# Fitting a minibinder to a helix-turn-helix regulator

How do you bind a surface where oily and charged side chains sit side by side? Covering a hydrophobic group is usually favorable, but covering a charge strips away its water, and that cost has to be repaid. Our target, a helix-turn-helix transcriptional regulator from Enterobacteriaceae, poses just this problem.

Here is the target sequence: MKIKEIPDITHCVGCGLHCPTSDQKTIWAVLCENKKIIIWPEDNYFFSASLHHLVFRKYACKLPRGVIFVDFCIENLPLFIDIAWLEKLKNFEMSIVLVTDRSMKSMARYWFNRRKEIIAILVAGNERASFMKDAEDILRGKKVKPKGIVEITENEMQVLRMFGSGHSTSFIAQKINCSVKSVYNYQYSLCKKLGNLKRLEQLRLKHRVSW

And here is the 94-residue minibinder we start from: MKSAEEVFKELRRMIEENALDDGDALIEAELKTKDGVYTASAYMGEDAWFVLWQLYEFLTSNNFRLVEQSGEEPPTFRVVNDDGDTVTVTMRRR

This is the structural model for those sequences.
Amino acid sequence: MKIKEIPDITHCVGCGLHCPTSDQKTIWAVLCENKKIIIWPEDNYFFSASLHHLVFRKYACKLPRGVIFVDFCIENLPLFIDIAWLEKLKNFEMSIVLVTDRSMKSMARYWFNRRKEIIAILVAGNERASFMKDAEDILRGKKVKPKGIVEITENEMQVLRMFGSGHSTSFIAQKINCSVKSVYNYQYSLCKKLGNLKRLEQLRLKHRVSW
Amino acid sequence: MKSAEEVFKELRRMIEENALDDGDALIEAELKTKDGVYTASAYMGEDAWFVLWQLYEFLTSNNFRLVEQSGEEPPTFRVVNDDGDTVTVTMRRR
Repeated sequence: MKIKEIPDITHCVGCGLHCPTSDQKTIWAVLCENKKIIIWPEDNYFFSASLHHLVFRKYACKLPRGVIFVDFCIENLPLFIDIAWLEKLKNFEMSIVLVTDRSMKSMARYWFNRRKEIIAILVAGNERASFMKDAEDILRGKKVKPKGIVEITENEMQVLRMFGSGHSTSFIAQKINCSVKSVYNYQYSLCKKLGNLKRLEQLRLKHRVSW
Repeated sequence: MKSAEEVFKELRRMIEENALDDGDALIEAELKTKDGVYTASAYMGEDAWFVLWQLYEFLTSNNFRLVEQSGEEPPTFRVVNDDGDTVTVTMRRR
């Protein structure tokens, strides 16, 4: 897997200065009393515009080292299957909020349960007032626990990773030391958790570059 | 799996349920299939950006994939499914 497949973080969107996120400090970064706000990945304009309009224009970030809002949508699923994205984001030592669509909630819960830098999950399908209230609470540093989200298990995630790499069910069963029937059961469970798919092939993982 | 026409009927309902007669943002959606072209539109108020995002999320959760987006005037996105059906959504201010 090529590292350039992980999008870069370029600048803060918390105010009009757009300070770079590089390790080199500018005089403005040293003097800034506001906390950084970052959107990642940056390429979905409607994600960015919505958060800017609903949240960033209205609420200041009180989190000590700032916050990254992650576009945790089904279109970006190939980024989130393994840990490389999170290792990149962890280097900035910022709090991470996963903003998920309804299909990605269970995968968001998987990462939330395992990584302390992920402090919250926001769901795009929630009512506007509830979404904004949760976002305000998160930016104020209040605890907002994800509710009613069933996680993808570690075995299910391993199956998904190997499926995405093109491995057969018999290979997967051998690698995780279980029966082929168990692999089919994990795949069925993944289908339910990732938006009630009939088959995993519907995830369009074929858009990933196969190595 | 729902047909593109079934998905678009629900999209139209989402657009119409959020309509505001004195709104300043016109949201327009168009489905193109091999069999026809379907449209829906409504004016919206302050929540137009949130509605656009919800429409995007709904389409991508129903087997459409993003193929084009623009934040420039007018803001527009286009999605396609495996059958080649396309949905285009724009927002225009008045």

Every structure and outcome we discuss is computed by a model, and none comes from a binding experiment.

The binder's second helix lies across target residues F46, F47, L54 and F131, with the target's charged E75, D101 and R128 nearby. Binder strands and loops supply further contacts. We compare each mutant with the parent sequence, meaning the best design up to that point.

## The second helix and its surroundings

We begin with G to Q at position 71, and predicted affinity is about the same. In this binder loop, glycine only grazes target Y45, while glutamine rests against it. The added contact brings no evident benefit, so we keep glycine.

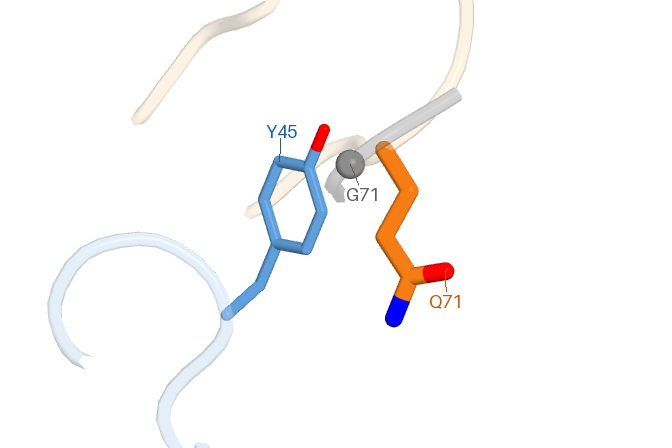
G to Q at position 71 beside target Y45, with the old side chain in gray, the new one in orange and target residues in blue. Here and below, any dashes link polar atoms that lie close in one sampled model; the description keeps to bonds found in a majority of the models.

Next come Q to V at position 54 and L to N at position 66, and this mutant is predicted to bind more weakly. In the parent sequence, Q54 on the helix brushes target A124, G125 and N126, while the backbone of L66, on the third strand, hydrogen-bonds to target E75. The mutant cannot be placed reliably, and we cannot separate the two effects. Neither mutation stays.

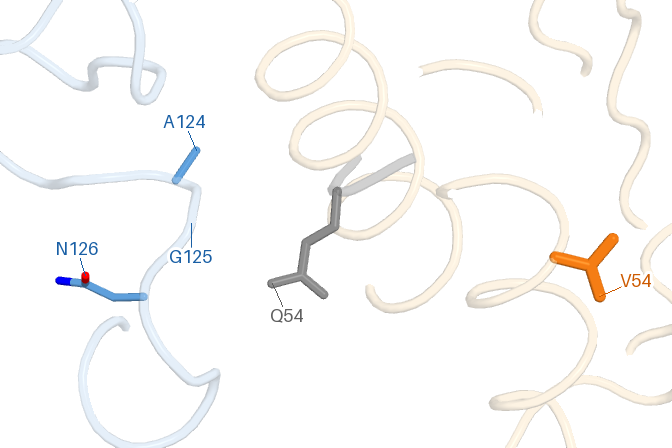
Q to V at position 54, laid onto the parent's pose, near target A124, G125 and N126.

With F to I at position 50, predicted affinity decreases. The binder's F50 reaches from the helix to target L54, R128 and F131. We have no trustworthy pose for isoleucine, but a smaller, branched side chain plausibly cannot span those residues as the ring does. We keep F50.

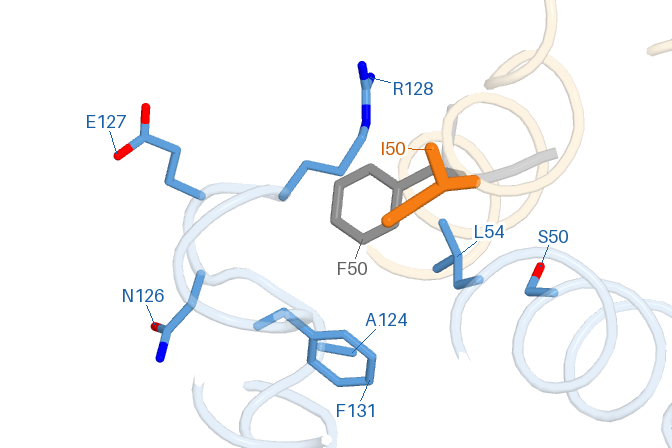
F to I at position 50, among target residues including L54, R128 and F131.

Now take W to G at position 49 with R to E at position 65. We expect a weaker binder. The helix residue W49 lies against target Y45, F46, A49 and H53, and the strand residue R65 against target H207. Glycine removes a side chain and tends to destabilize helices, while glutamate reverses a charge. Either could matter, but the mutant's placement is uncertain. Both mutations are dropped.

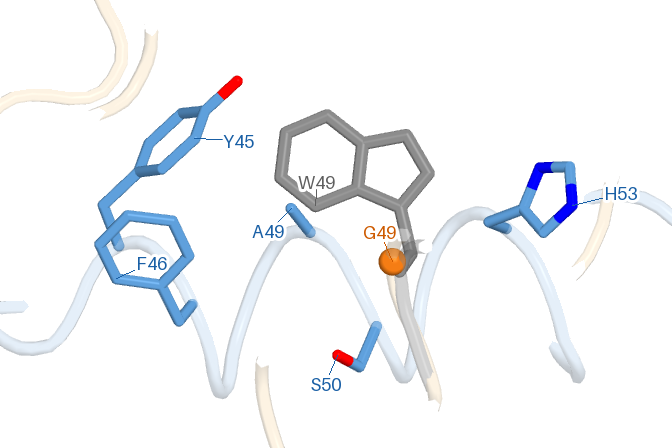
W to G at position 49, laid onto the parent's pose, with target Y45, F46, A49, S50 and H53.

Pairing M to V at position 1 with Q to I at position 69 gives a mutant predicted to bind worse. The binder's M1 hardly reaches target K198 and Q202, whereas Q69, on the third strand, hydrogen-bonds to the backbone of target D43. An isoleucine side chain cannot make that bond. This is only a possible cause, since we have two mutations and no dependable pose. The parent sequence stands.

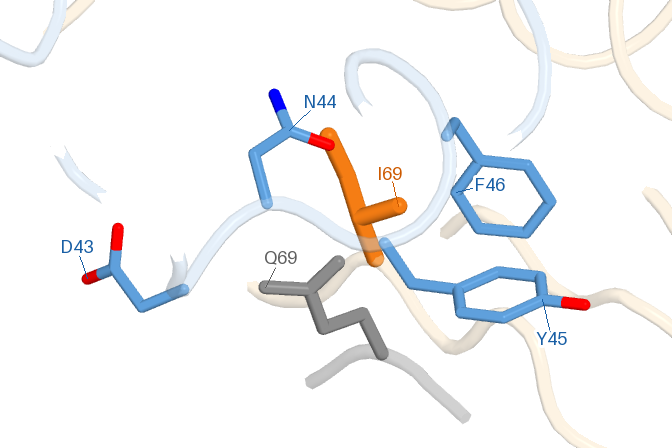
Q to I at position 69, laid onto the parent's pose, beside target D43, N44, Y45 and F46.

What about Q to A at position 54, alone? Predicted affinity decreases, and the model settles on no convincing pose. Glutamine's faint contacts with target A124, G125 and N126 do not readily explain this. Still, both mutants that replace Q54 fare worse, so its length or polarity may be useful, and we retain it.

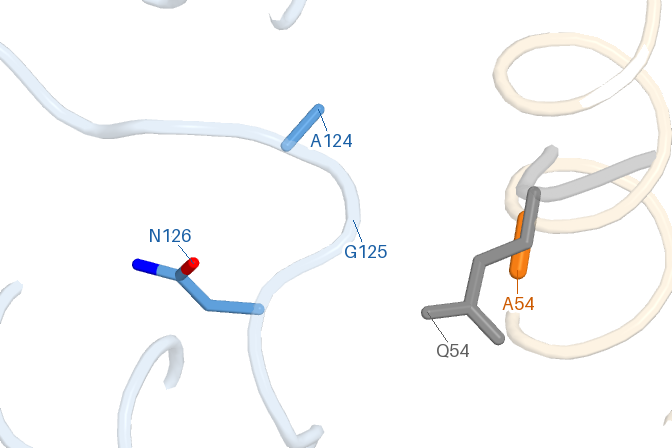
Q to A at position 54, next to target A124, G125 and N126.

With W to I at position 49, the mutant is predicted to bind more tightly. Isoleucine keeps the contacts with target A49 and H53 and the backbone hydrogen bond to target S50, though in this structure it gives up target Y45 and F46. Elsewhere, binder Y56 comes against target E75. Perhaps a compact hydrophobic side chain lets the helix seat better while still offering packing that glycine cannot. This mutant becomes the parent sequence.

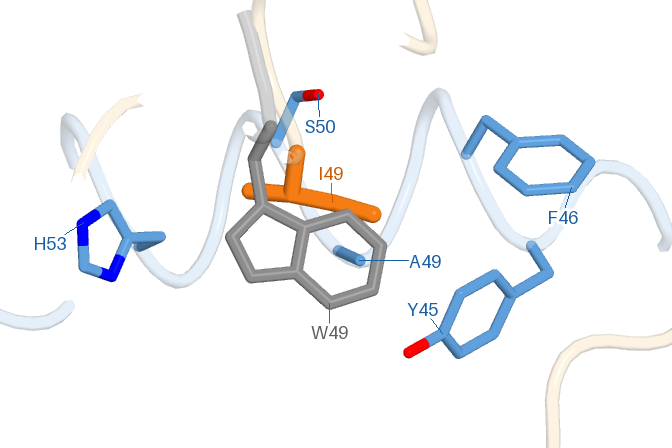
W to I at position 49, with target Y45, F46, A49, S50 and H53.

## The charged flanks

Our next mutant has M to Q at position 1 and E to Q at position 46, and predicted affinity decreases sharply. In the current parent, M1 rests on target K198, and the backbone of loop residue E46 hydrogen-bonds to target H53. Glutamine could still make a backbone bond, so that contact offers little explanation. Losing a negative charge near target R128 might matter, as might losing the methionine, but there is no reliable pose to consult. We keep neither mutation.

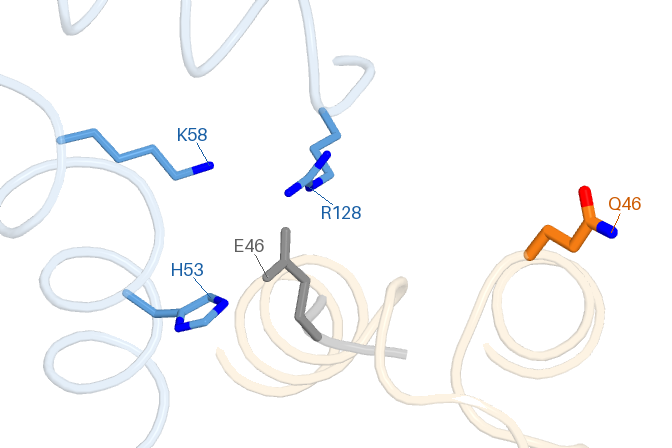
E to Q at position 46, laid onto the parent's pose, near target H53, K58 and R128.

Now consider E to L at position 57 with L to V at position 66. This mutant is predicted to bind far more tightly. In the parent sequence, E57 on the helix holds its negative charge close to target D71 and D101. Leucine is neutral and just skims target D101 and A124. On the strand, V66 nestles against target E75, which L66 was only grazing.

Binder Y56 also gains a hydrogen bond to target N44 and a contact with target F46, while binder Q54 loses a hydrogen bond to the backbone of target N126. Relief of charge repulsion is an attractive explanation, but the mutations arrive together, so they share the credit. Both go forward.

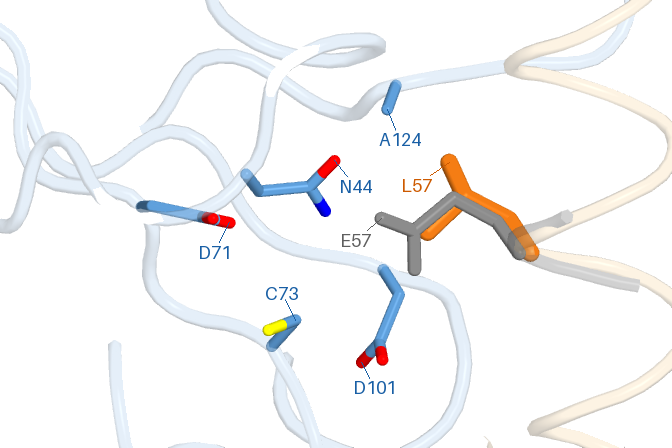
E to L at position 57, with target N44, D71, C73, D101 and A124.

## The aromatic patch

Changing W to V at position 53 is expected to give a much weaker binder. From the middle of the helix, tryptophan touches target F46, F47, S50, V99, A124 and F131. Valine reaches only target A49 and S50, and the binder shifts. New contacts form elsewhere, but binder D47 loses its salt bridge to target R128, and binder E46 its hydrogen bond to target H53. The large ring appears to anchor the whole arrangement, so W53 stays.

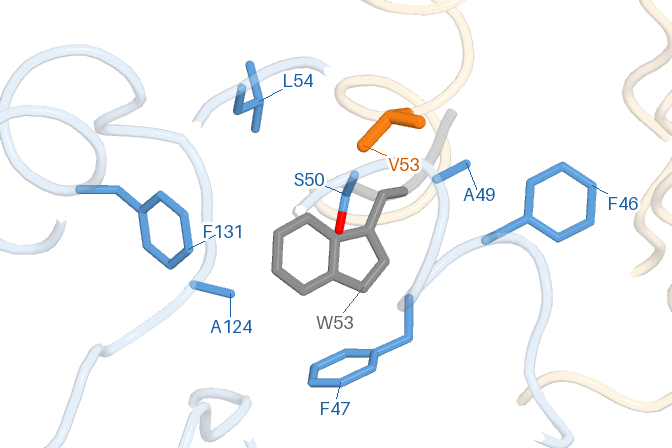
W to V at position 53, among target residues including F46, F47, S50, A124 and F131.

With F to Y at position 77 and D to S at position 82, the mutant is predicted to bind about as well as its parent. On the fourth strand, either ring lies against target F46. In the loop, both aspartate and serine make only glancing contact with target L205. Binder P75 loses contact with target Y45, at no apparent net cost. The parent sequence is unchanged.

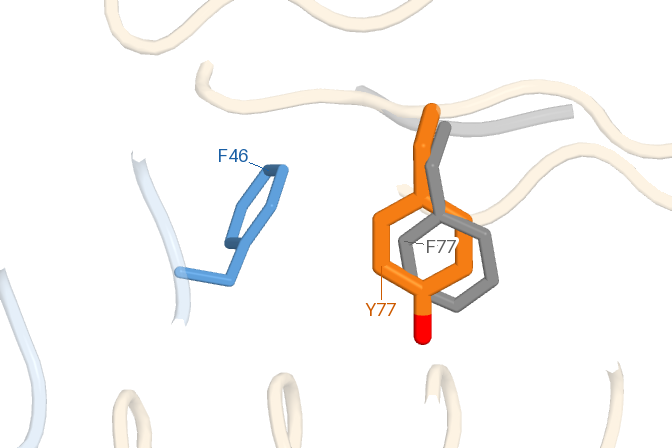
F to Y at position 77, beside target F46.

Then we have L to W at position 52 and T to W at position 76, and predicted affinity decreases greatly. Helix position 52 still contacts target F46, and strand position 76 still scarcely reaches it. However, binder Q69 loses its hydrogen bonds to the backbone of target D43 and Y45. The combined bulk may disturb how the neighboring strand sits. We discard both mutations.

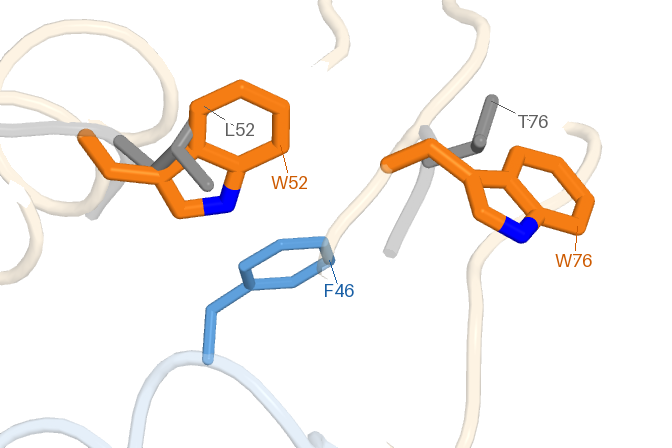
L to W at position 52 and T to W at position 76, with target F46.

Combining D to Y at position 47 with L to M at position 52 yields a mutant predicted to bind better. In the loop before the helix, tyrosine gives up aspartate's salt bridge with target R128, but lies against both R128 and target H53. Methionine maintains leucine's contact with target F46. Binder Q69 gains contact with target N44, and binder Y56 loses it with F46.

An aromatic ring suits the flat groups of arginine and histidine, and flexible methionine may fit where tryptophan is awkward, though neither mutation is tested alone. Both enter the parent sequence.

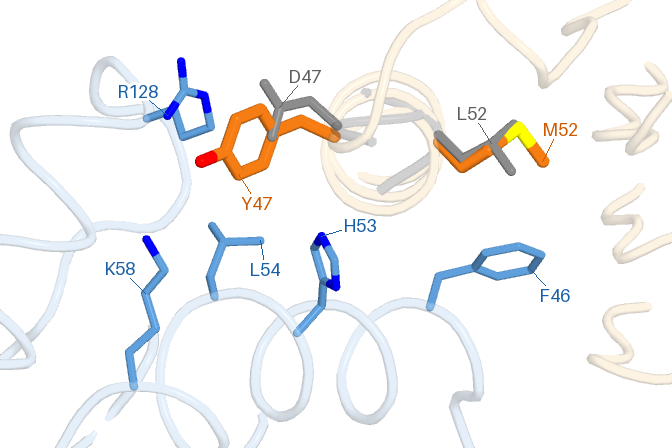
D to Y at position 47 and L to M at position 52, with target F46, H53, L54, K58 and R128.

## The polar rim

For T to R at position 60, predicted affinity decreases. Threonine on the helix rests against target E75, and arginine adds a salt bridge to it. Binder Y56 and Y47 gain contacts too. Yet binder Y47 comes away from target H53, L57 stops packing against target D101, and S61 loses its hydrogen bond to target S103. Accommodating the long side chain seems to cost more than the salt bridge returns, so we keep T60.

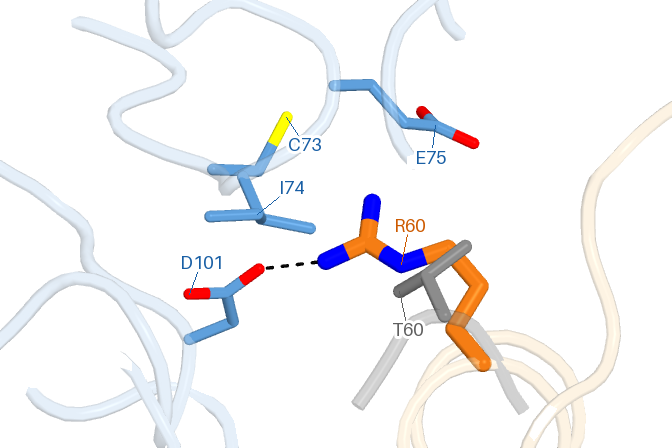
T to R at position 60, near target C73, I74, E75 and D101.

With R to K at position 65 and G to S at position 71, predicted affinity is essentially unchanged. Lysine on the strand stays against target R204, avoids arginine's close approach of like charges, and hydrogen-bonds to the backbone of target Q202. Serine in the loop meets target Y45, while binder I49 loses a contact it has with Y45 in this parent. These changes may offset each other, and neither mutation is kept.

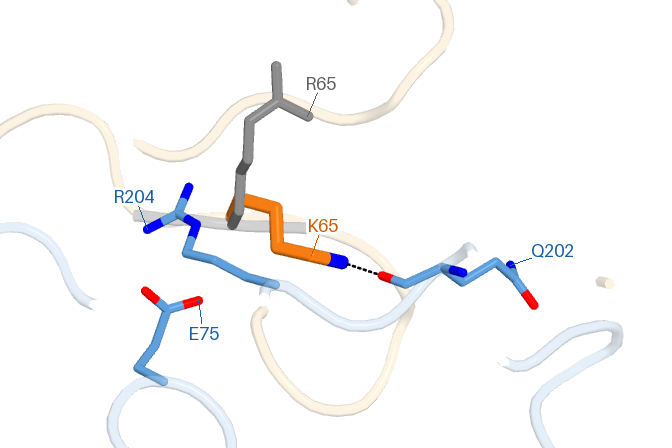
R to K at position 65, with target E75, Q202 and R204.

## The interface as a whole

The best design carries Y47, I49, M52, L57 and V66, and it is predicted to bind far more tightly than our starting design.

Here is its sequence: MKSAEEVFKELRRMIEENALDDGDALIEAELKTKDGVYTASAYMGEYAIFVMWQLYLFLTSNNFRVVEQSGEEPPTFRVVNDDGDTVTVTMRRR

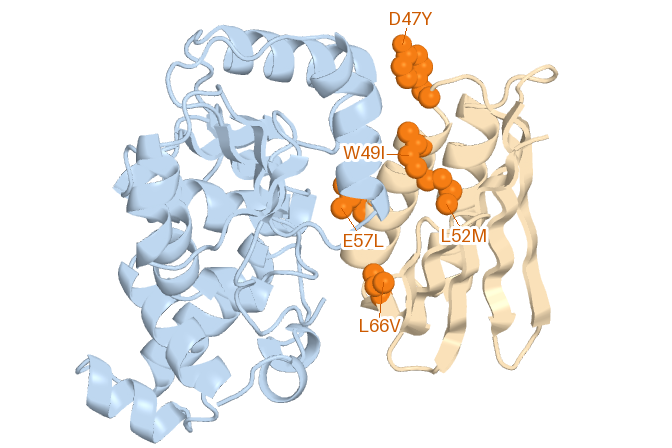
The whole final complex, with the target in pale blue, the binder in pale orange and side chains that differ from the start as orange spheres.

So what does this target want? The predictions favor a helix with large aromatic side chains at its center: W53 against target F46, F47, V99 and F131, and F50 against target L54 and R128. Beside them, they favor medium-sized hydrophobic residues, with isoleucine at position 49 and leucine or methionine at 52. From paired mutations, they also favor tyrosine at 47, neutral leucine at 57 facing target D101, and valine at 66.

Around that core, they favor keeping binder Q54 and Q69, which both hydrogen-bond to the target's backbone in the best design, and probably E46. They argue against shrinking the aromatic anchors, putting tryptophans at both 52 and 76, holding a negative charge near the target's aspartates, or placing arginine at 60, even though it forms a salt bridge.